Designing a minibinder against an electron transfer flavoprotein subunit

The starting design is a 94-residue minibinder that lies with its first strand along a strand of the target and its second helix against the neighbouring surface. The target is an electron transfer flavoprotein subunit alpha/FixB family protein from Betaproteobacteria, possibly just one domain of it.

Target sequence: MKHILVIAKHNQAEALRVAAGLTLLNDAVRVIVPGPLAQTPAVTEQTEVLDFAEVPCEELADAPAPAAVIATAILESQVLYVI

Starting design: SNGPIYAAFERDEKGRSAKLTIKKDGKIIRLSVHPAKDGKTYRLEPLDEEGVNIPKKDLSLDEIKDYLKSEIGFDLDPDDEEMLNYIIAMLKSN

A model of the two together, with the target as the first chain:
């Protein structure tokens, strides 16, 4: 079992889709979204999938120190995806 | 640039190397990053042989970032650079 961090930075819909697919393996997946989640059908569909799979998804919009949150998450993981 | 940017960083279980996978515009490039004995520079090695021109010398972290930007076309913004700093800084040179 690997601890996998997905950062949804450049393409939220793709990042969330990848995170959802990774849950089909026996790995621990978590998601960080540095900016606000887009309110599009593609993003909403994927967040619903992640909620059903009980994948932690943390939105850091307007957080004053997002780098510290991200750094801690990276140190807790073996695999990092930035998408 | 066109299309999704996708980068994956994976430390080995002993933290002695990081595997970097970049997917951009349908092209996938895989590299590994290995710390040199000086603890300040790193060697890049290809994980496959397709289309990758790797410098044949030890590189500083800044030189790795320049390589990714100029040769691979992977646009690192300041946050992406900081994440790379954390992964590579945690590599152990033994």
């Amino acid at each position: 079992m690997k601890h996998i961090l997905v950062i949804a930075k450049h393409n939220q819909a793709e990042a969330l889709r990848v995170a959802a697919g990774l849950t089909l393996l026996n790995d621990a997946v978590r998601v960080i979204v540095p900016g606000p989640l887009a309110q599009t059908p593609a993003v909403t569909e994927q967040t619903e999938v992640l909620d059903f799979a009980e994948v932690p998804c943390e939105e850091l919009a307007d957080a004053p120190a997002p780098a510290a949150v991200i750094a801690t998450a990276i140190l807790e993981s073996q695999v990092l995806y930035v998408i | 640039s066109n299309g999704p940017i996708y980068a994956a960083f994976e430390r080995d279980e002993k933290g002695r190397s990081a595997k970097l996978t970049i997917k951009k515009d349908g092209k996938i490039i895989r590299l590994s990053v290995h710390p040199a004995k000086d603890g300040k520079t790193y060697r890049l090695e290809p994980l496959d042989e397709e289309g990758v021109n790797i410098p044949k010398k030890d590189l500083s972290l800044d030189e790795i970032k320049d390589y990714l930007k100029s040769e691979i076309g992977f646009d690192l913004d300041p946050d992406d650079e900081e994440m790379l700093n954390y992964i590579i800084a945690m590599l152990k040179s033994n």

All structures and changes in binding here are computed, not measured. Binder A7 and F9 form backbone hydrogen bonds with target V82 and L80. Binder D77, D79 and D80 gather around target K9, while binder M83, Y86, I87 and M90 cover a hydrophobic patch. Every replacement is made in the binder, on the best design so far, called the baseline.

1. Problem: What does E10P do in the first strand? Solution: The variant is predicted to bind worse, with no reliable placement on the target. Binder E10 forms a salt bridge with target K2 and rests against target V79. Proline lacks both the charge and a backbone NH, so it may also disturb the strand.

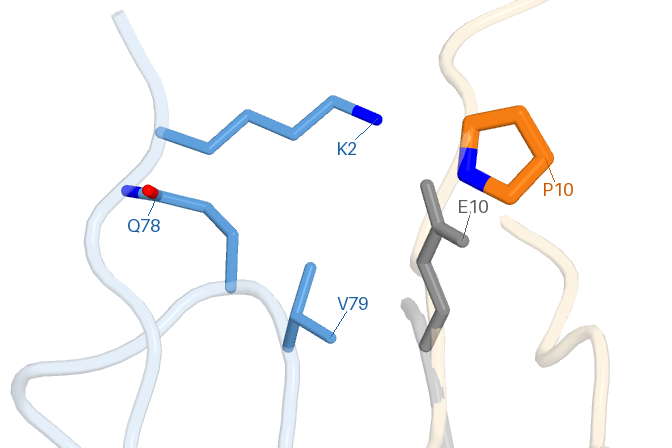
E10P is shown near target K2, Q78 and V79, with the old side chain gray, the new one orange and target residues blue. Throughout, dashed lines are the polar contacts of just the one model drawn; the text counts only contacts that most of the models share.

2. Problem: How do the strand replacements Y6W and E10A fare together? Solution: The predicted effect is negative, and the pose becomes uncertain. Binder Y6 only grazes target Y81, V82 and I83. Tryptophan adds bulk there, while alanine cannot bridge to target K2. Either could be responsible.

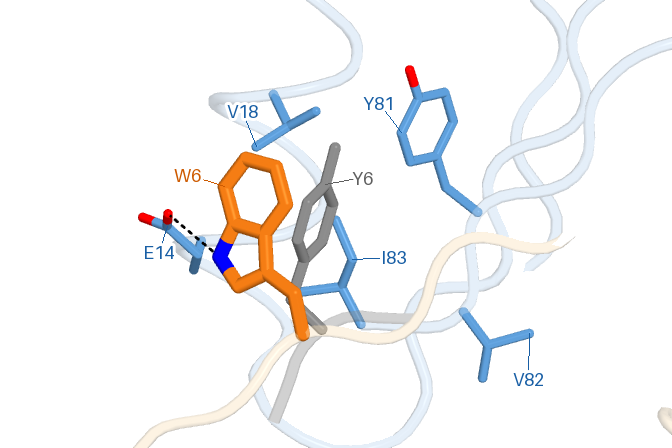
Y6W is shown with target Y81, V82 and I83.

3. Problem: What follows from M90S in the second helix? Solution: The modelled interface improves, and this becomes the baseline. Methionine leans on target L75, which serine hardly reaches, but binder R11 gains a hydrogen bond to the backbone of target I74. The smaller side chain may let the partners settle more favorably.

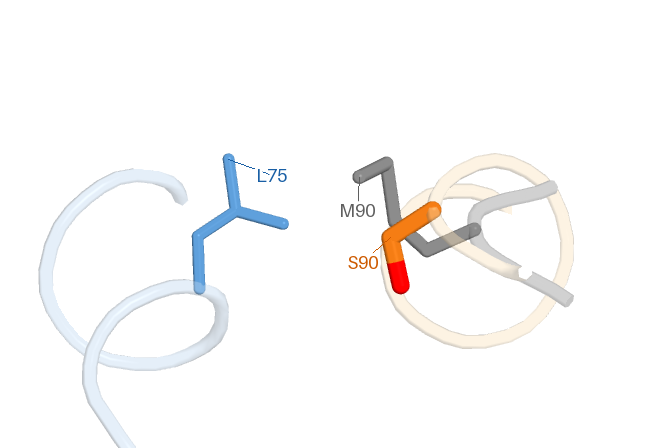
M90S is shown beside target L75.

4. Problem: What happens with I5A in the strand and D77Q in a loop? Solution: This pair is predicted to bind worse and cannot be placed with confidence. Glutamine removes the charge that binder D77 offers target K9. Binder I5 has only faint target contacts, so alanine might instead weaken the binder's own packing. The trial cannot separate the two.

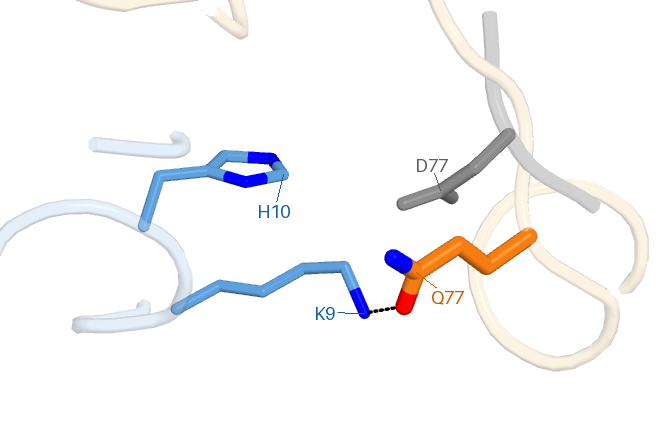
D77Q is shown with target K9 and H10.

5. Problem: What comes of Y6P with the helix replacement D80E? Solution: Predicted binding is about the same, so the baseline stays. Glutamate preserves aspartate's contact with target K9 and hydrogen bond to target H10. Proline gives up tyrosine's contact with target I83, and binder M83 and I87 lose some packing, at no evident net cost.

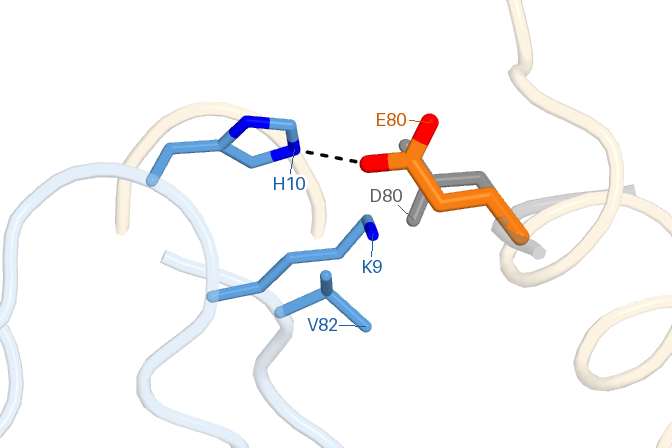
D80E is shown with target K9, H10 and V82.

6. Problem: How does the design respond to E10L and D80Y? Solution: The modelled interface deteriorates, leaving no dependable pose. The acids that face target K2 and K9 both become larger, uncharged residues. Lost charge pairing is a plausible cause, though neither replacement is tested alone.

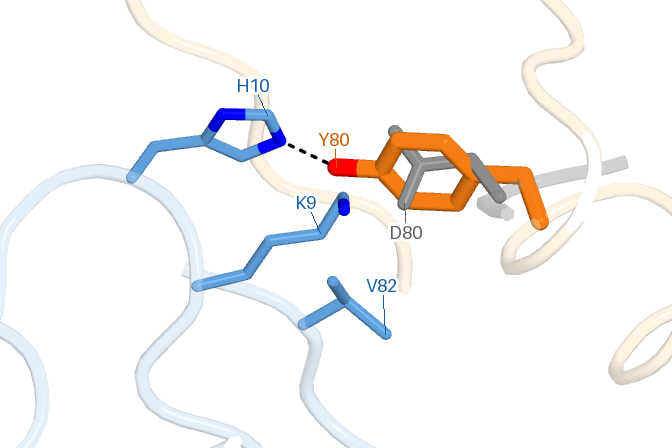
D80Y is shown with target K9, H10 and V82.

7. Problem: What is the effect of A8Q in the strand and D12E in the following loop? Solution: The predicted effect is neutral. Glutamine keeps alanine's contact with target Y81 and adds a hydrogen bond to it, which may merely replace one to water. Neither acid at binder position 12 engages the target steadily.

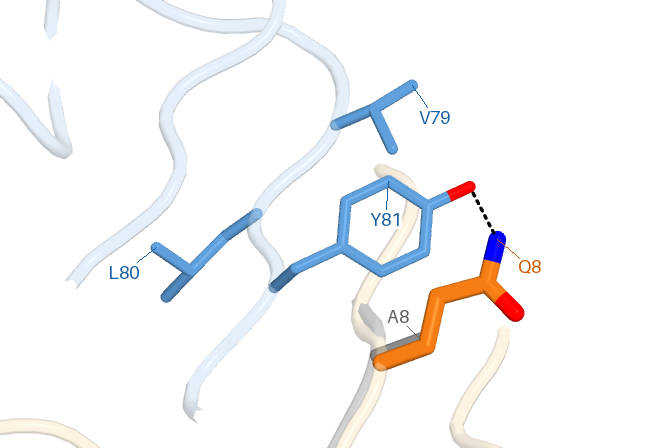
A8Q is shown with target V79, L80 and Y81.

8. Problem: What does Y6E do on its own? Solution: The modelled interface is about as good as before. Tyrosine lies against target I83, whereas glutamate just brushes target V82. As in trial 5, the ring appears dispensable.

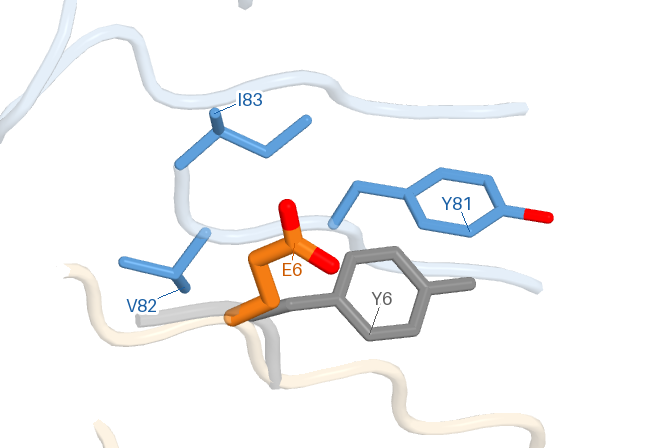
Y6E is shown with target Y81, V82 and I83.

9. Problem: How does D77F fare with I87L in the second helix? Solution: Predicted binding hardly changes. Phenylalanine trades the salt bridge with target K9 for contact with target H10, and leucine covers target I74 and L80 as isoleucine does. That bridge therefore seems replaceable, and its loss may not explain trial 4.

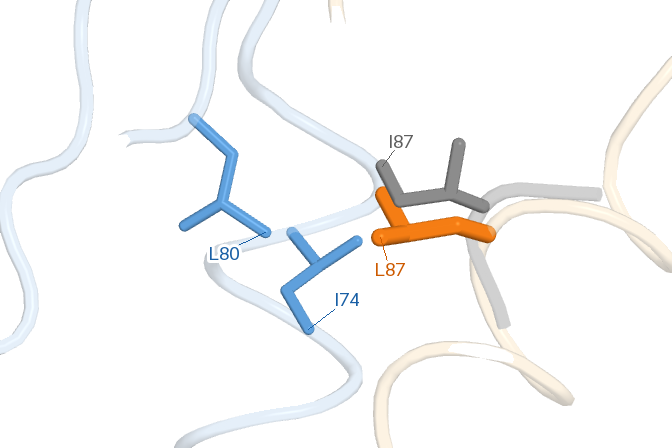
I87L is shown with target I74 and L80.

10. Problem: What follows from R11I at the end of the first strand? Solution: The variant is predicted to bind far worse, and its placement is unreliable. Binder R11 hydrogen-bonds to the backbone of target I74, L75 and S77, and pairs through its own backbone with target Q78. Arginine probably caps the exposed carbonyls where the target helix ends, which isoleucine's hydrocarbon side chain cannot do.

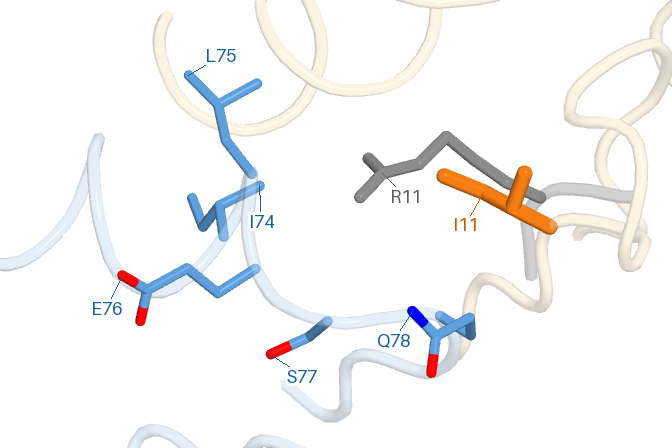
R11I is shown with target I74 through Q78.

11. Problem: What does D79R do in the second helix? Solution: The predicted effect is strongly negative, with no trustworthy pose. Binder D79 forms a salt bridge with target K9. Arginine reverses the charge, probably turning attraction into repulsion.

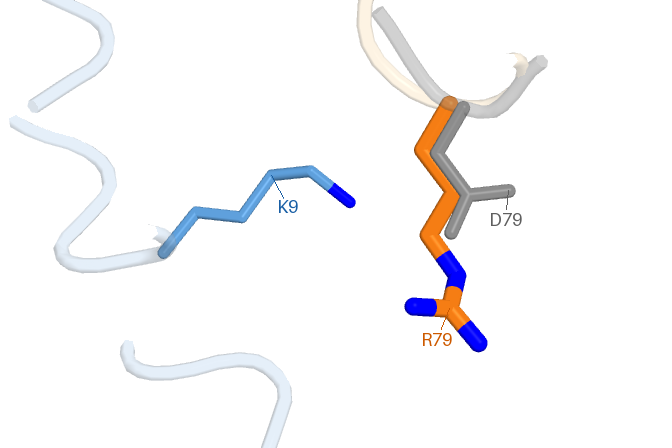
D79R is shown near target K9.

12. Problem: What comes of the strand replacement I5L? Solution: The design is predicted to bind better and becomes the baseline. Isoleucine skims target H10, V82 and I83, and leucine skims only V82. These contacts do not explain the gain.

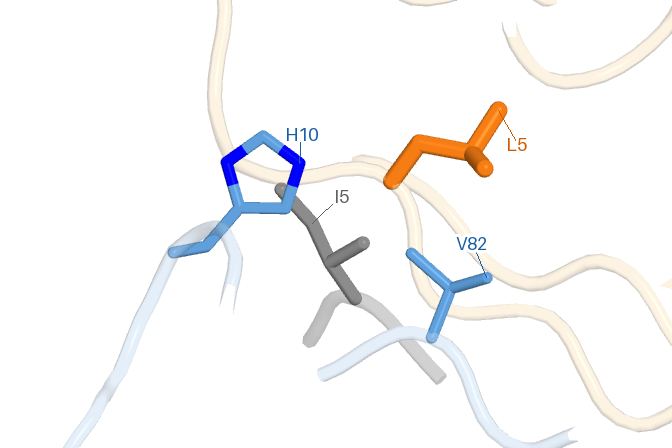
I5L is shown with target H10 and V82.

13. Problem: How does D80E fare alone? Solution: Predicted binding stays level, and the baseline is kept. Here aspartate scarcely reaches target H10, while the longer glutamate hydrogen-bonds to it and meets target K9. Binder D79 regains its bridge to that lysine, but binder M83 loses contact with target V82, so the changes may cancel.

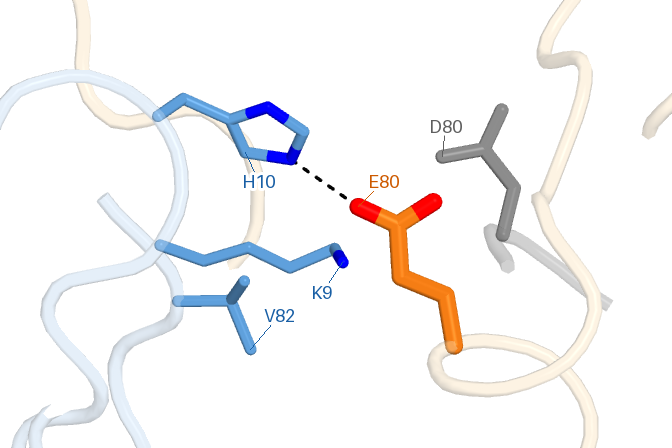
D80E is shown with target K9, H10 and V82.

14. Problem: What happens with Y86Q in the second helix and S93A in the terminal loop? Solution: The predicted effect is positive, and both enter the baseline. Tyrosine touches target A71 and I74, while glutamine keeps only A71, and binder D80 gains a hydrogen bond to target H10. Binder position 93 has no lasting contact either way. Less bulk may seat the helix better, but neither replacement is isolated.

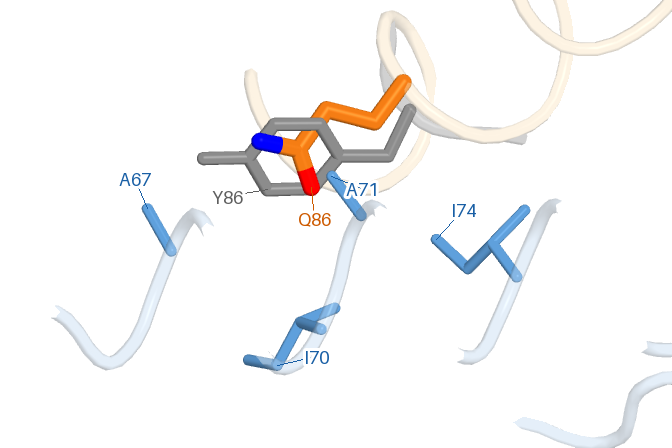
Y86Q is shown with target A67, I70, A71 and I74.

15. Problem: What does P4L do in the loop before the first strand? Solution: The modelled interface deteriorates sharply. Proline sits against target H10, whereas leucine meets target N11 instead. Binder D80 gains contact with target K9, but this seems not to offset losing proline's fit or rigidity.

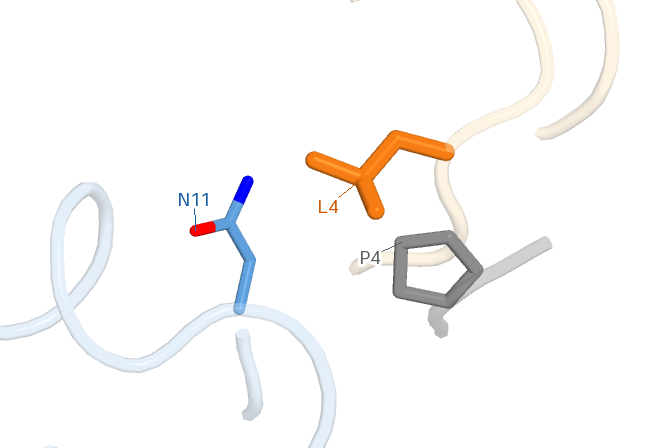
P4L is shown beside target N11.

16. Problem: How do Q86F and S90F fare in the second helix? Solution: The pair is predicted to bind far worse. Binder F86 leaves target A71 for I7, I70 and V82, and binder F90 presses against target I74, Q78 and L80, where serine only grazes I74 and L75. The pose shifts. Binder D77 and D80 lose their bridges to target K9, and D80 its bond to target H10, although binder E82 picks up the lysine. The two rings probably pry the helix out of position.

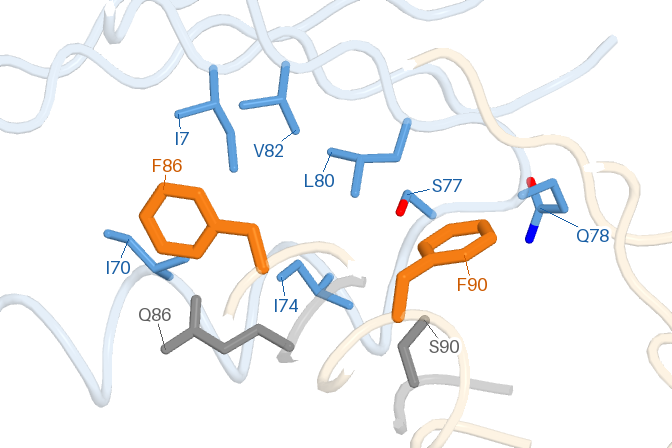
Q86F and S90F are shown with target I7, I70, I74, Q78, L80 and V82.

17. Problem: What is the effect of the strand replacement F9V? Solution: The predicted effect is large and negative. The backbone hydrogen bond with target L80 survives, but phenylalanine's packing against that leucine disappears. Valine is probably too short to reach it.

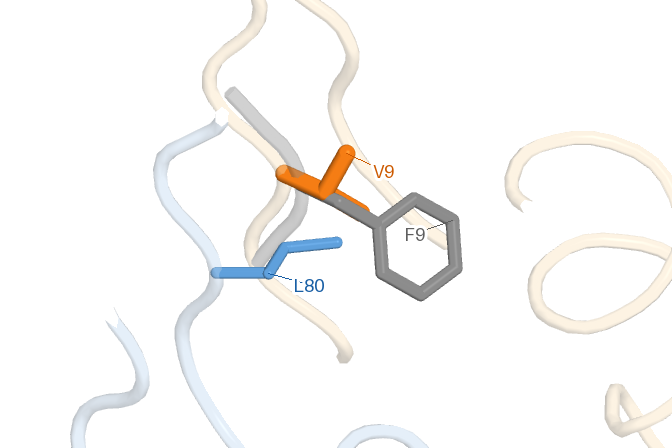
F9V is shown beside target L80.

18. Problem: What follows from Y6F with F9L? Solution: The modelled interface improves, and both are carried forward. Binder F6 keeps tyrosine's contact with target I83. Binder L9 keeps both the backbone bond and the packing with target L80, suggesting that reach matters more than aromaticity. Binder D77 loses its bridge to target K9. The contacts do not explain the gain, and neither replacement can take sole credit.

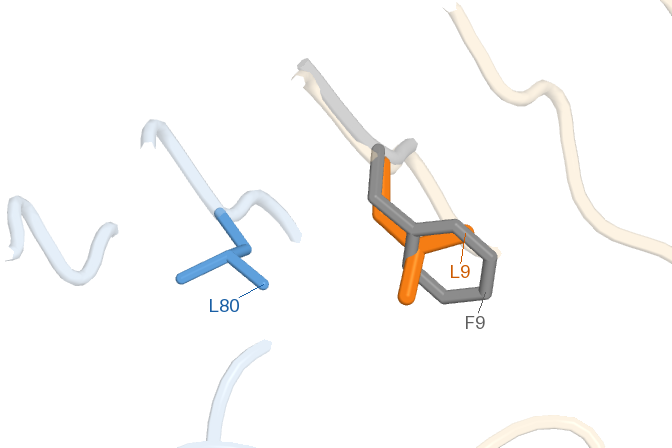
F9L is shown beside target L80.

The best design overall carries I5L, Y6F, F9L, Y86Q, M90S and S93A. It is predicted to bind far better than the start, with a confidently modelled interface.

Final design: SNGPLFAALERDEKGRSAKLTIKKDGKIIRLSVHPAKDGKTYRLEPLDEEGVNIPKKDLSLDEIKDYLKSEIGFDLDPDDEEMLNQIIASLKAN

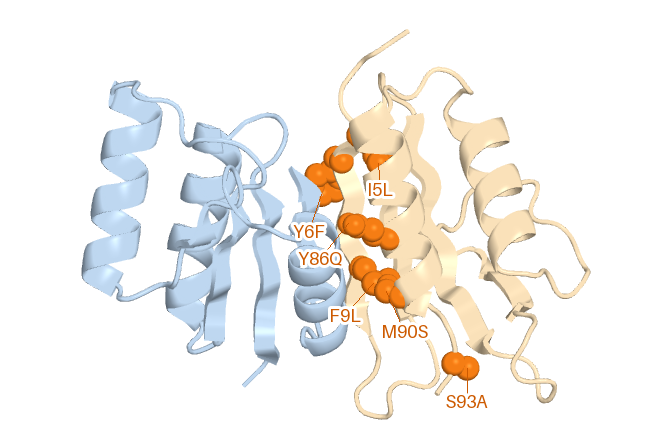
The final complex shows the target in pale blue, the binder in pale orange and side chains that differ from the start as orange spheres.

The predictions favor a binder strand paired with target L80 and V82 through the backbones of binder positions 9 and 7. Position 9 needs a hydrophobic side chain long enough to reach target L80, and binder M83 and I87 extend this nonpolar cover over target I7, V82 and L80. Binder R11 anchors the end of the target helix, while binder P4 and an acid at 80 engage target H10, the acid also meeting target K9. Modest polar side chains suit binder positions 86 and 90, with Q86 finally hydrogen-bonding to the backbone of target A67. Binder position 6 is fairly tolerant.

The predictions disfavor a positive charge facing target K9, loss of binder R11 or P4, valine at binder position 9, and paired aromatic rings at 86 and 90. Binder E10 also looks worth keeping: its salt bridge is not evident in the final model, but every variant replacing it is predicted to bind worse.